Client: The target is a DUF6941 family protein: MNIDAALLAEGATGDIRGAITLVGYNQRVVNAPTLPFSFKLTLVVSLSGETEKASQAQISVNLESPEGESAFAFSQPVQLPASTVKGVPSFTNIAMDIPFTGVSYGVYRLTASWREAGQEAQDREIEVFVVNPAEASAPSA

The starting minibinder is: SLDDLFEVTVELPDQVKFEIIRKGDNEADFKVELKNGKTLFINVRIYREPDGSGSFYSIRARIQ

Predicted complex (target, then binder):
């Protein structure tokens, strides 16, 4: 399977058919008046592809601070059922709420990685910008 | 069995303890204690089309 999309939102819900509903699409700026700060990221990874046989894959997530330190890491196996409809690919949506406490302003990097057995990993990187709202509003001297 | 689907690995530099709070057919809750005294709660849910054509994995983590 291949990653069709990796995106951030304020929230995501799925239905029984695997369809997904997003609230607050593409929230990538975090206003933190003080440090340390806390916030939640909702990551959605959408995948599609042909699955002739049931197989296993791994979804991994890493959130990297501006200093290059890992602030959050998560890994989970995902079972891929074989598609029963000829000519129709399988679709999988993975929604993750990622809690986070940060101690610095700057660019945080969220990397989602998808790996199937015997295949190269597929990575998608999303930048999150944590800013001090007081600096953005400071008058020029 | 969904037992093989709920192998959750949390790789945080400050992880000190992992436990399963609740486990059902399509859902599990986990608790992870961190060195800084905070606790991470993880809920995993799986929805799957009966014909295997689509699925949805929901992973919700919260710090307390």
């Amino acid at each position: 399977m291949n990653i069709d999309a990796a995106l951030l939102a304020e929230g995501a819900t799925g239905d029984i058919r695997g369809a997904i509903t997003l609230v607050g699409y593409n929230q990538r700026v975090v206003n933190a008046p003080t440090l340390p700060f806390s916030f939640k990221l909702t990551l959605v990874v959408s995948l599609s592809g042909e699955t002739e046989k049931a197989s296993q894959a791994q979804i991994s997530v890493n959130l990297e601070s501006p200093e290059g330190e890992s602030a959050f890491a998560f890994s989970q196996p995902v079972q891929l059922p074989a598609s029963t409809v000829k000519g129709v690919p399988s679709f999988t949506n993975i929604a993750m709420d990622i809690p986070f406490t940060g101690v610095s302003y700057g660019v945080y990097r969220l990397t989602a990685s998808w790996r199937e057995a015997g295949q190269e990993a597929q990575d998608r990187e999303i930048e999150v910008f944590v800013v001090n709202p007081a600096e953005a509003s400071a008058p020029s001297a | 069995s969904l037992d093989d689907l709920f192998e959750v690995t949390v790789e945080l530099p400050d992880q000190v303890k992992f436990e399963i709070i609740r486990k059902g057919d399509n859902e599990a809750d986990f608790k992870v204690e961190l060195k800084n005294g905070k606790t991470l709660f993880i809920n995993v849910r799986i929805y799957r089309e009966p014909d295997g054509s689509g699925s949805f994995y929901s992973i919700r983590a919260r710090i307390q």

All structures and binding effects here are computed, not measured.

Does the binder's Ile63Glu variant retain, exceed or fall short of the starting design's binding?

Consultant: It is predicted to retain it. Ile63, at the end of the binder's last strand, rests against target Pro99, whereas glutamate only grazes target Thr101. That packing appears dispensable. The starting design remains the template, which only a better variant replaces.

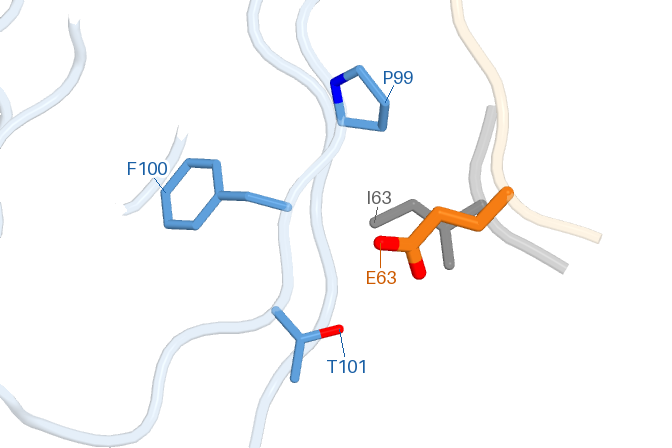
Ile63Glu, with the old side chain gray, the new one orange, and target Pro99, Phe100 and Thr101 blue. Throughout, dashed lines are the polar contacts of just the one model drawn; the discussion ignores those that don't recur across predictions.

Client: How would you characterise the effect of Val44Ile?

Consultant: Neutral: predicted binding is unaltered. The larger side chain in the binder's fourth strand meets target Gln76 more fully, but some contacts with target Gln79 and Asp97 are lost, perhaps offsetting that. Val44 stays.

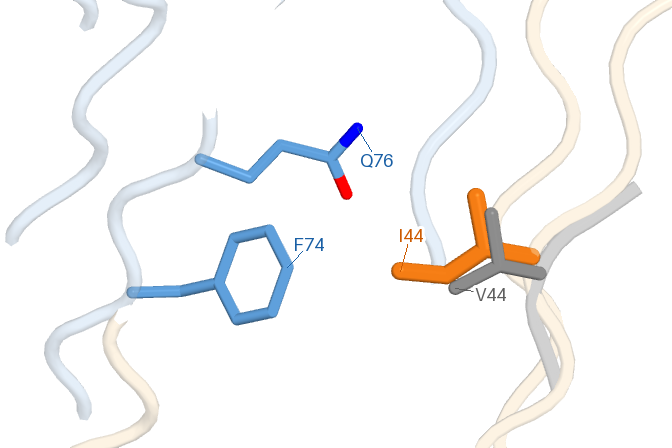
Val44Ile beside target Phe74 and Gln76.

Client: True or false: Ser53His would cost some binding.

Consultant: False; modelled binding is retained. Ser53, in a binder loop, pairs its backbone with target Phe91. The histidine cannot be placed reliably, so contacts offer no explanation. The template is unchanged.

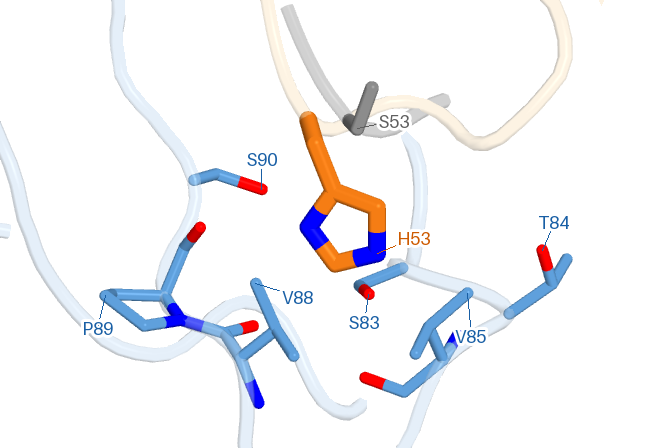
Ser53His near target Thr84, Val85 and Val88.

Client: What does Glu11Leu mean for target engagement?

Consultant: Probably no change. This first-strand position keeps its backbone hydrogen bond to target Ala73. Leucine adds packing there without evident benefit and is not kept.

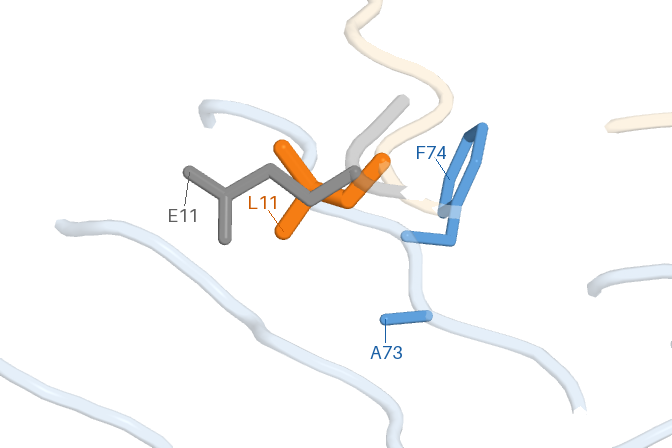
Glu11Leu beside target Ala73 and Phe74.

Client: Does Phe56His strengthen binding?

Consultant: No, predicted binding stays about the same. Phe56, on the binder's last strand, covers target Thr13, Gly14, Ile20, Asn93 and Ala95. The smaller, more polar histidine only skims that area, so full coverage seems unnecessary. Phe56 stays.

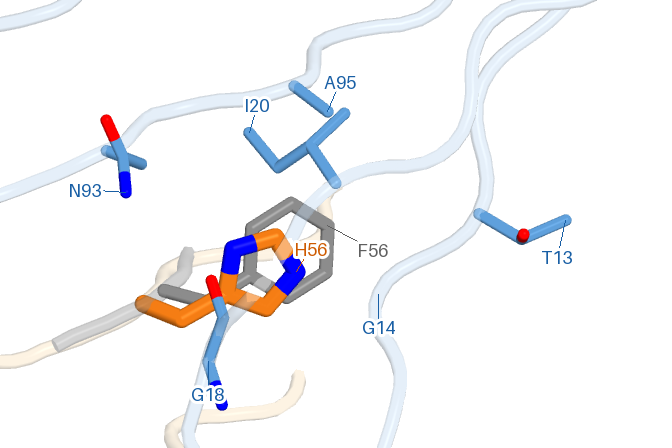
Phe56His among target Gly14, Ile20, Asn93 and Ala95.

Client: If the binder carried Glu11Ile and Tyr57Ile, would binding get stronger?

Consultant: No, it is expected to stay about the same. Both positions keep their backbone pairing. Binder Ile57 still lies against target Val78 and Ile94 but lacks tyrosine's hydrogen bond to the target Gln79 backbone, suggesting that hydrophobic contact may suffice. Neither mutation is kept.

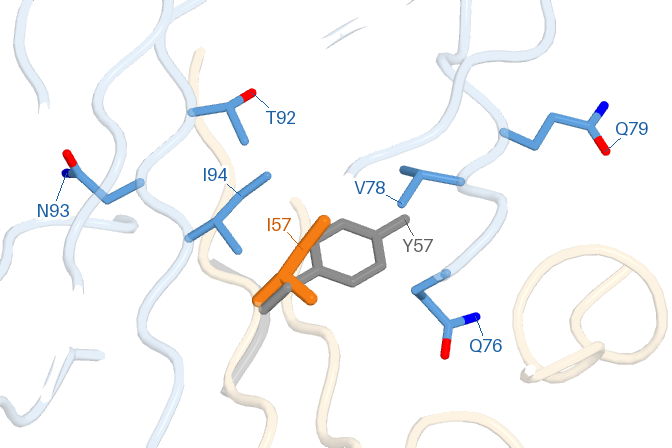
Tyr57Ile beside target Val78, Gln79 and Ile94.

Client: Does Gly54Phe retain, exceed or fall short of the template's binding?

Consultant: It exceeds it by a large predicted margin. Glycine, at the start of the binder's last strand, hardly reaches target Phe91. The new ring nestles against target Gly18, Phe91 and Asn93, probably burying surface that glycine leaves uncovered. This variant becomes the template.

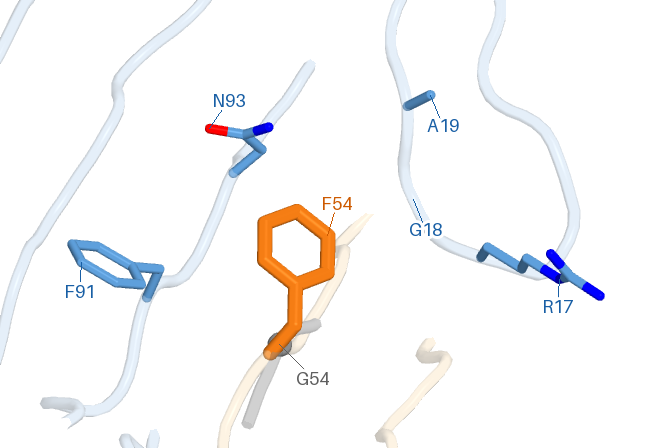
Gly54Phe beside target Gly18, Phe91 and Asn93.

Client: What is the effect of Glu49Met with Gly52Ile?

Consultant: Very unfavourable: predicted binding suffers greatly. In the binder's loop, Glu49 brushes target Arg17, and the Gly52 backbone hydrogen-bonds to target Ser90. The variant has no dependable pose. The loop may need glycine's flexibility, but either mutation could be responsible, and both are dropped.

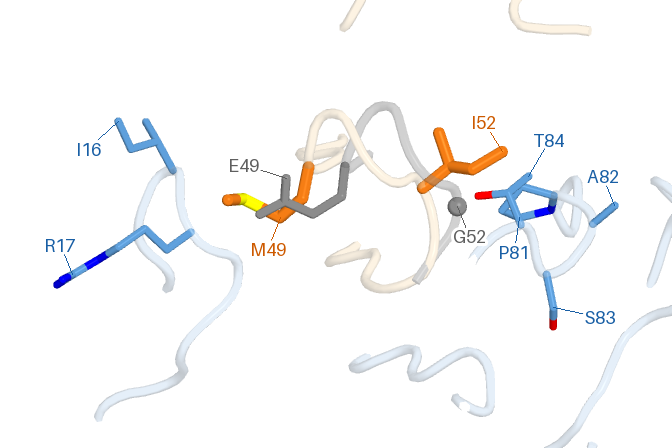
Gly52Ile and Glu49Met near target Arg17, Pro81 and Thr84.

Client: True or false: Leu12Arg with Phe54Leu would cost some binding.

Consultant: True, and the predicted loss is large. Binder Leu12 normally touches target Phe72, while binder Phe54 meets target Phe91. The new arrangement is uncertain. Putting a charge at one hydrophobic contact or shrinking the other could each hurt, so the template stands.

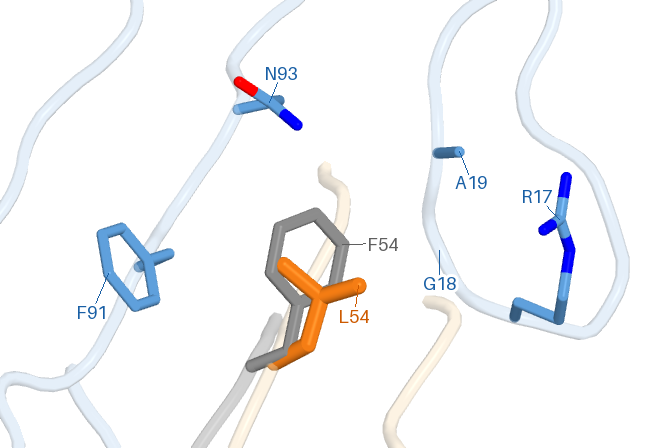
Phe54Leu near target Gly18, Phe91 and Asn93.

Client: What do you predict for Ser55Lys with Ile63Thr?

Consultant: Probably much weaker engagement. Binder Ser55 pairs its backbone with target Phe91 and Asn93 and fits against target Thr92, while binder Ile63 now scarcely meets target Pro99. Lysine may crowd the paired strands, though no trustworthy pose confirms this. Both mutations are discarded.

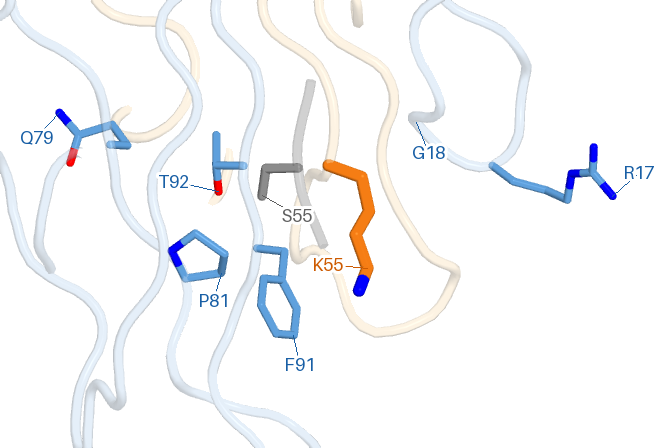
Ser55Lys near target Gln79, Phe91 and Thr92.

Client: Does Glu7Met with Ser55Tyr strengthen binding?

Consultant: No, modelled binding gets far weaker. Binder Glu7, in a loop, only brushes target Ser75, Gln76 and Pro77, and the variant's placement is unresolved. A second setback with a large residue at binder position 55 suggests limited room beside target Thr92, although neither variant isolates it. The template stays.

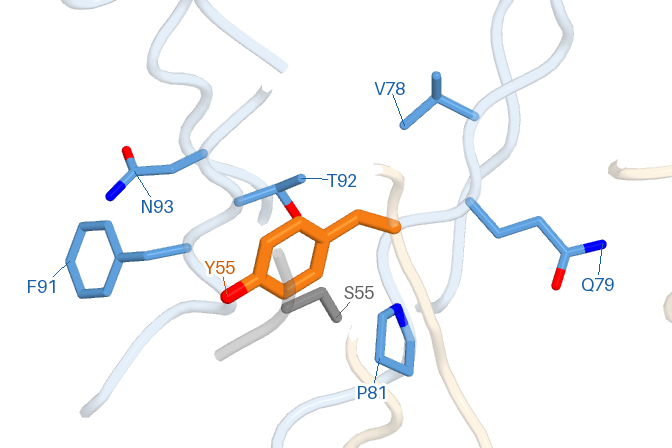
Ser55Tyr, laid onto the earlier design's pose, near target Val78, Phe91 and Thr92.

Client: If the binder carried Arg48Met and Ser58Asn, would binding get stronger?

Consultant: No, it is predicted to weaken sharply. These binder strand residues make only light contacts, Arg48 with target Gln79 and Pro81, and Ser58 with target Ala95. With no reliable new pose, the contacts leave the loss unexplained. Neither mutation is kept.

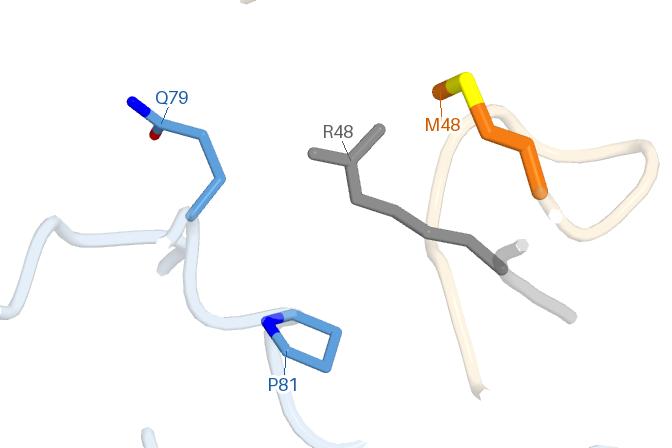
Arg48Met near target Gln79 and Pro81.

Client: Does Glu11Lys with Ser53Thr retain, exceed or fall short of the template's binding?

Consultant: It exceeds it in the predictions. Both positions keep their backbone bonds, to target Ala73 and Phe91 respectively, and threonine also reaches target Val85 and Val88. Its extra methyl group plausibly suits those valines, but lysine may contribute too. Both mutations enter the template.

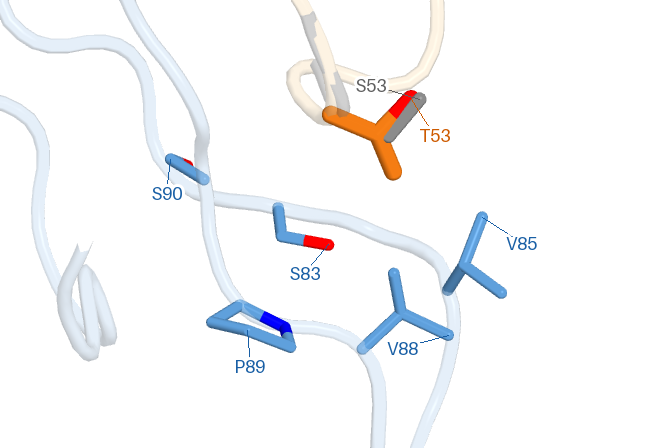
Ser53Thr beside target Val85 and Val88.

Client: How would you characterise Lys11Arg with Leu12Ile?

Consultant: Strongly unfavourable for computed binding. Binder position 11 loses its backbone pairing with target Ala73, and position 12 leaves target Phe72, both keeping only glancing contacts further along. Binder Val8 also loses its packing against target Phe74. The segment seems to slip along the target strand, and the variant is set aside.

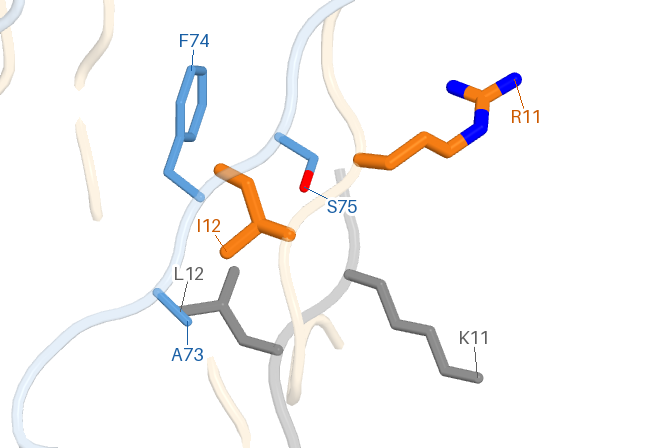
Leu12Ile and Lys11Arg, with the old binder laid onto the new pose, beside target Ala73, Phe74 and Ser75.

Client: True or false: Ser58Glu would cost some binding.

Consultant: False; predicted binding is retained. Serine just reaches target Ala95. The longer glutamate also grazes target Ala12, Thr13 and Gly14 but makes no firm contact. Ser58 stays.

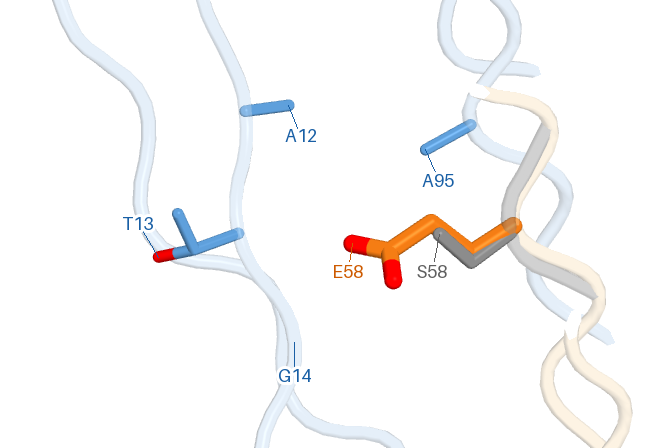
Ser58Glu near target Ala12, Thr13, Gly14 and Ala95.

Client: What is the consequence of Thr9Leu for engagement?

Consultant: Probably weaker engagement. Binder Thr9 pairs its backbone with target Ser75, whereas leucine loses that bond and sits loosely by target Phe74 and Ser75. Threonine branches next to the backbone, which favours a strand shape and may support the pairing. Thr9 stays.

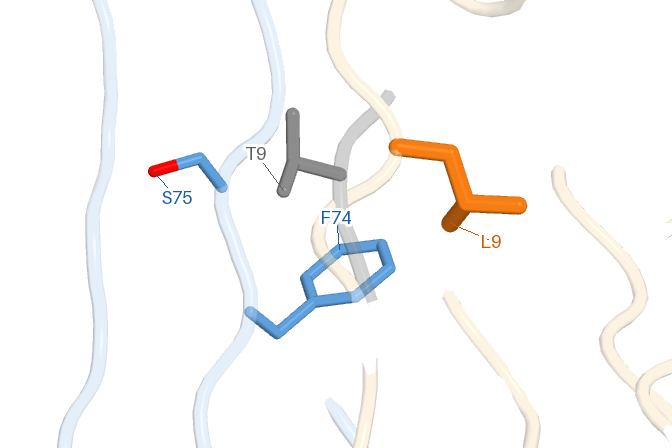
Thr9Leu beside target Phe74 and Ser75.

Client: Does Phe30Tyr strengthen binding?

Consultant: Yes, it strengthens predicted binding. Neither ring, on the binder's third strand, has a lasting contact with the target. Elsewhere, binder Ile42, Phe56 and Tyr57 gain packing against target Phe74, Gly18 and Gln76 respectively, so the effect may be indirect, through how the binder settles. Tyr30 joins the template.

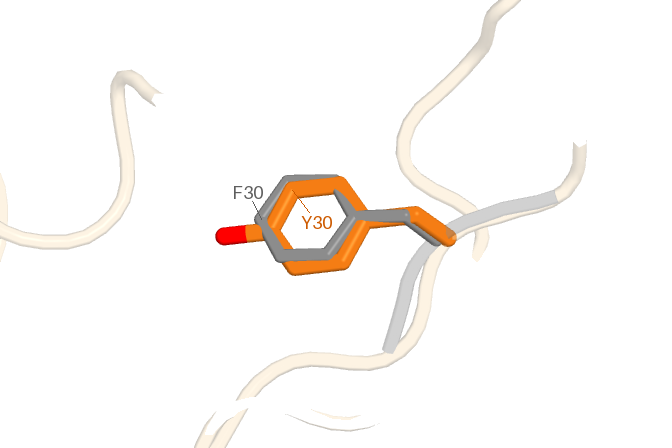
Phe30Tyr, with no target residue close enough to be drawn.

Client: If the binder carried Asp51Phe, would binding get stronger?

Consultant: No, it is expected to weaken instead. Binder Asp51 pairs its loop backbone with target Thr84 and leans on target Val85. Phenylalanine keeps a hydrogen bond to Thr84 but loses the pairing and the packing. Aspartate may better support the loop's shape, and it stays.

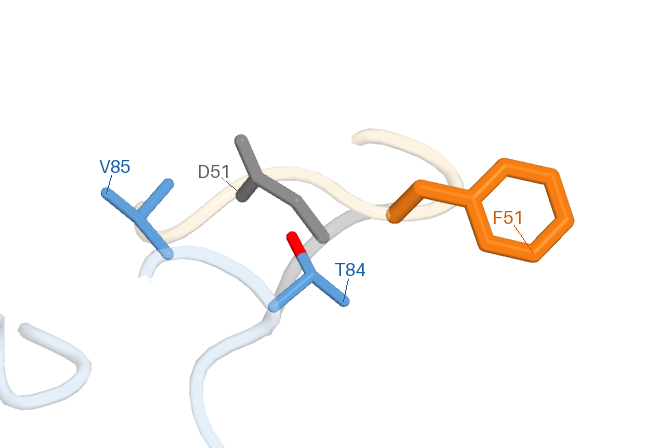
Asp51Phe beside target Thr84 and Val85.

Client: Which design is best overall?

Consultant: The one carrying Glu11Lys, Phe30Tyr, Ser53Thr and Gly54Phe, with a confidently modelled interface and far better predicted binding than the start: SLDDLFEVTVKLPDQVKFEIIRKGDNEADYKVELKNGKTLFINVRIYREPDGTFSFYSIRARIQ

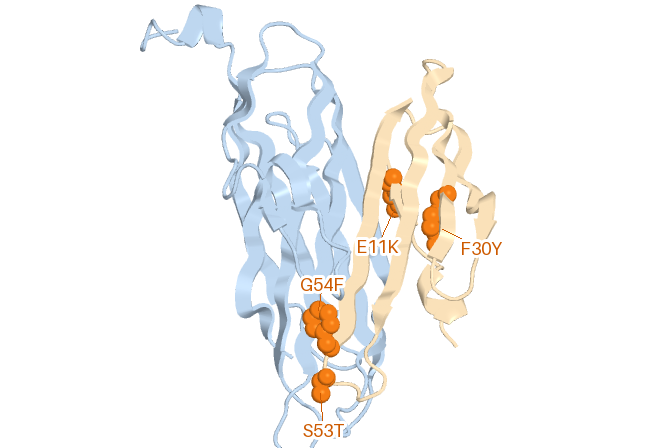
The final complex, with the target pale blue, the binder pale orange and the mutated side chains as orange spheres.

Client: What does this target want from a binder?

Consultant: The predictions favour backbone pairing along two target strands. Binder positions 9 and 11 pair with target Ser75 and Ala73, and positions 53, 55, 57 and 59 follow target Phe91 through Asp97. Hydrophobic side chains flank those bonds: binder Val8, Val10, Ile42 and Ile59 around target Phe74, binder Leu12 on target Phe72, and tyrosine or isoleucine at 57 against target Val78 and Ile94. Binder Glu49 and Arg60 add salt bridges to target Arg17 and Asp97.

The clearest predicted gain comes from phenylalanine at binder position 54, against target Phe91. Also favoured in the binder are Thr53 together with Lys11, and Tyr30 away from the interface. Positions 56, 58 and 63 tolerate some substitutions without gain.

The predictions argue against leucine at binder position 9 and phenylalanine at 51, where backbone pairing is lost. Less certainly, because the mutations come in pairs, they argue against large residues at 55, replacing Gly52 or Leu12, and combining Arg48Met with Ser58Asn.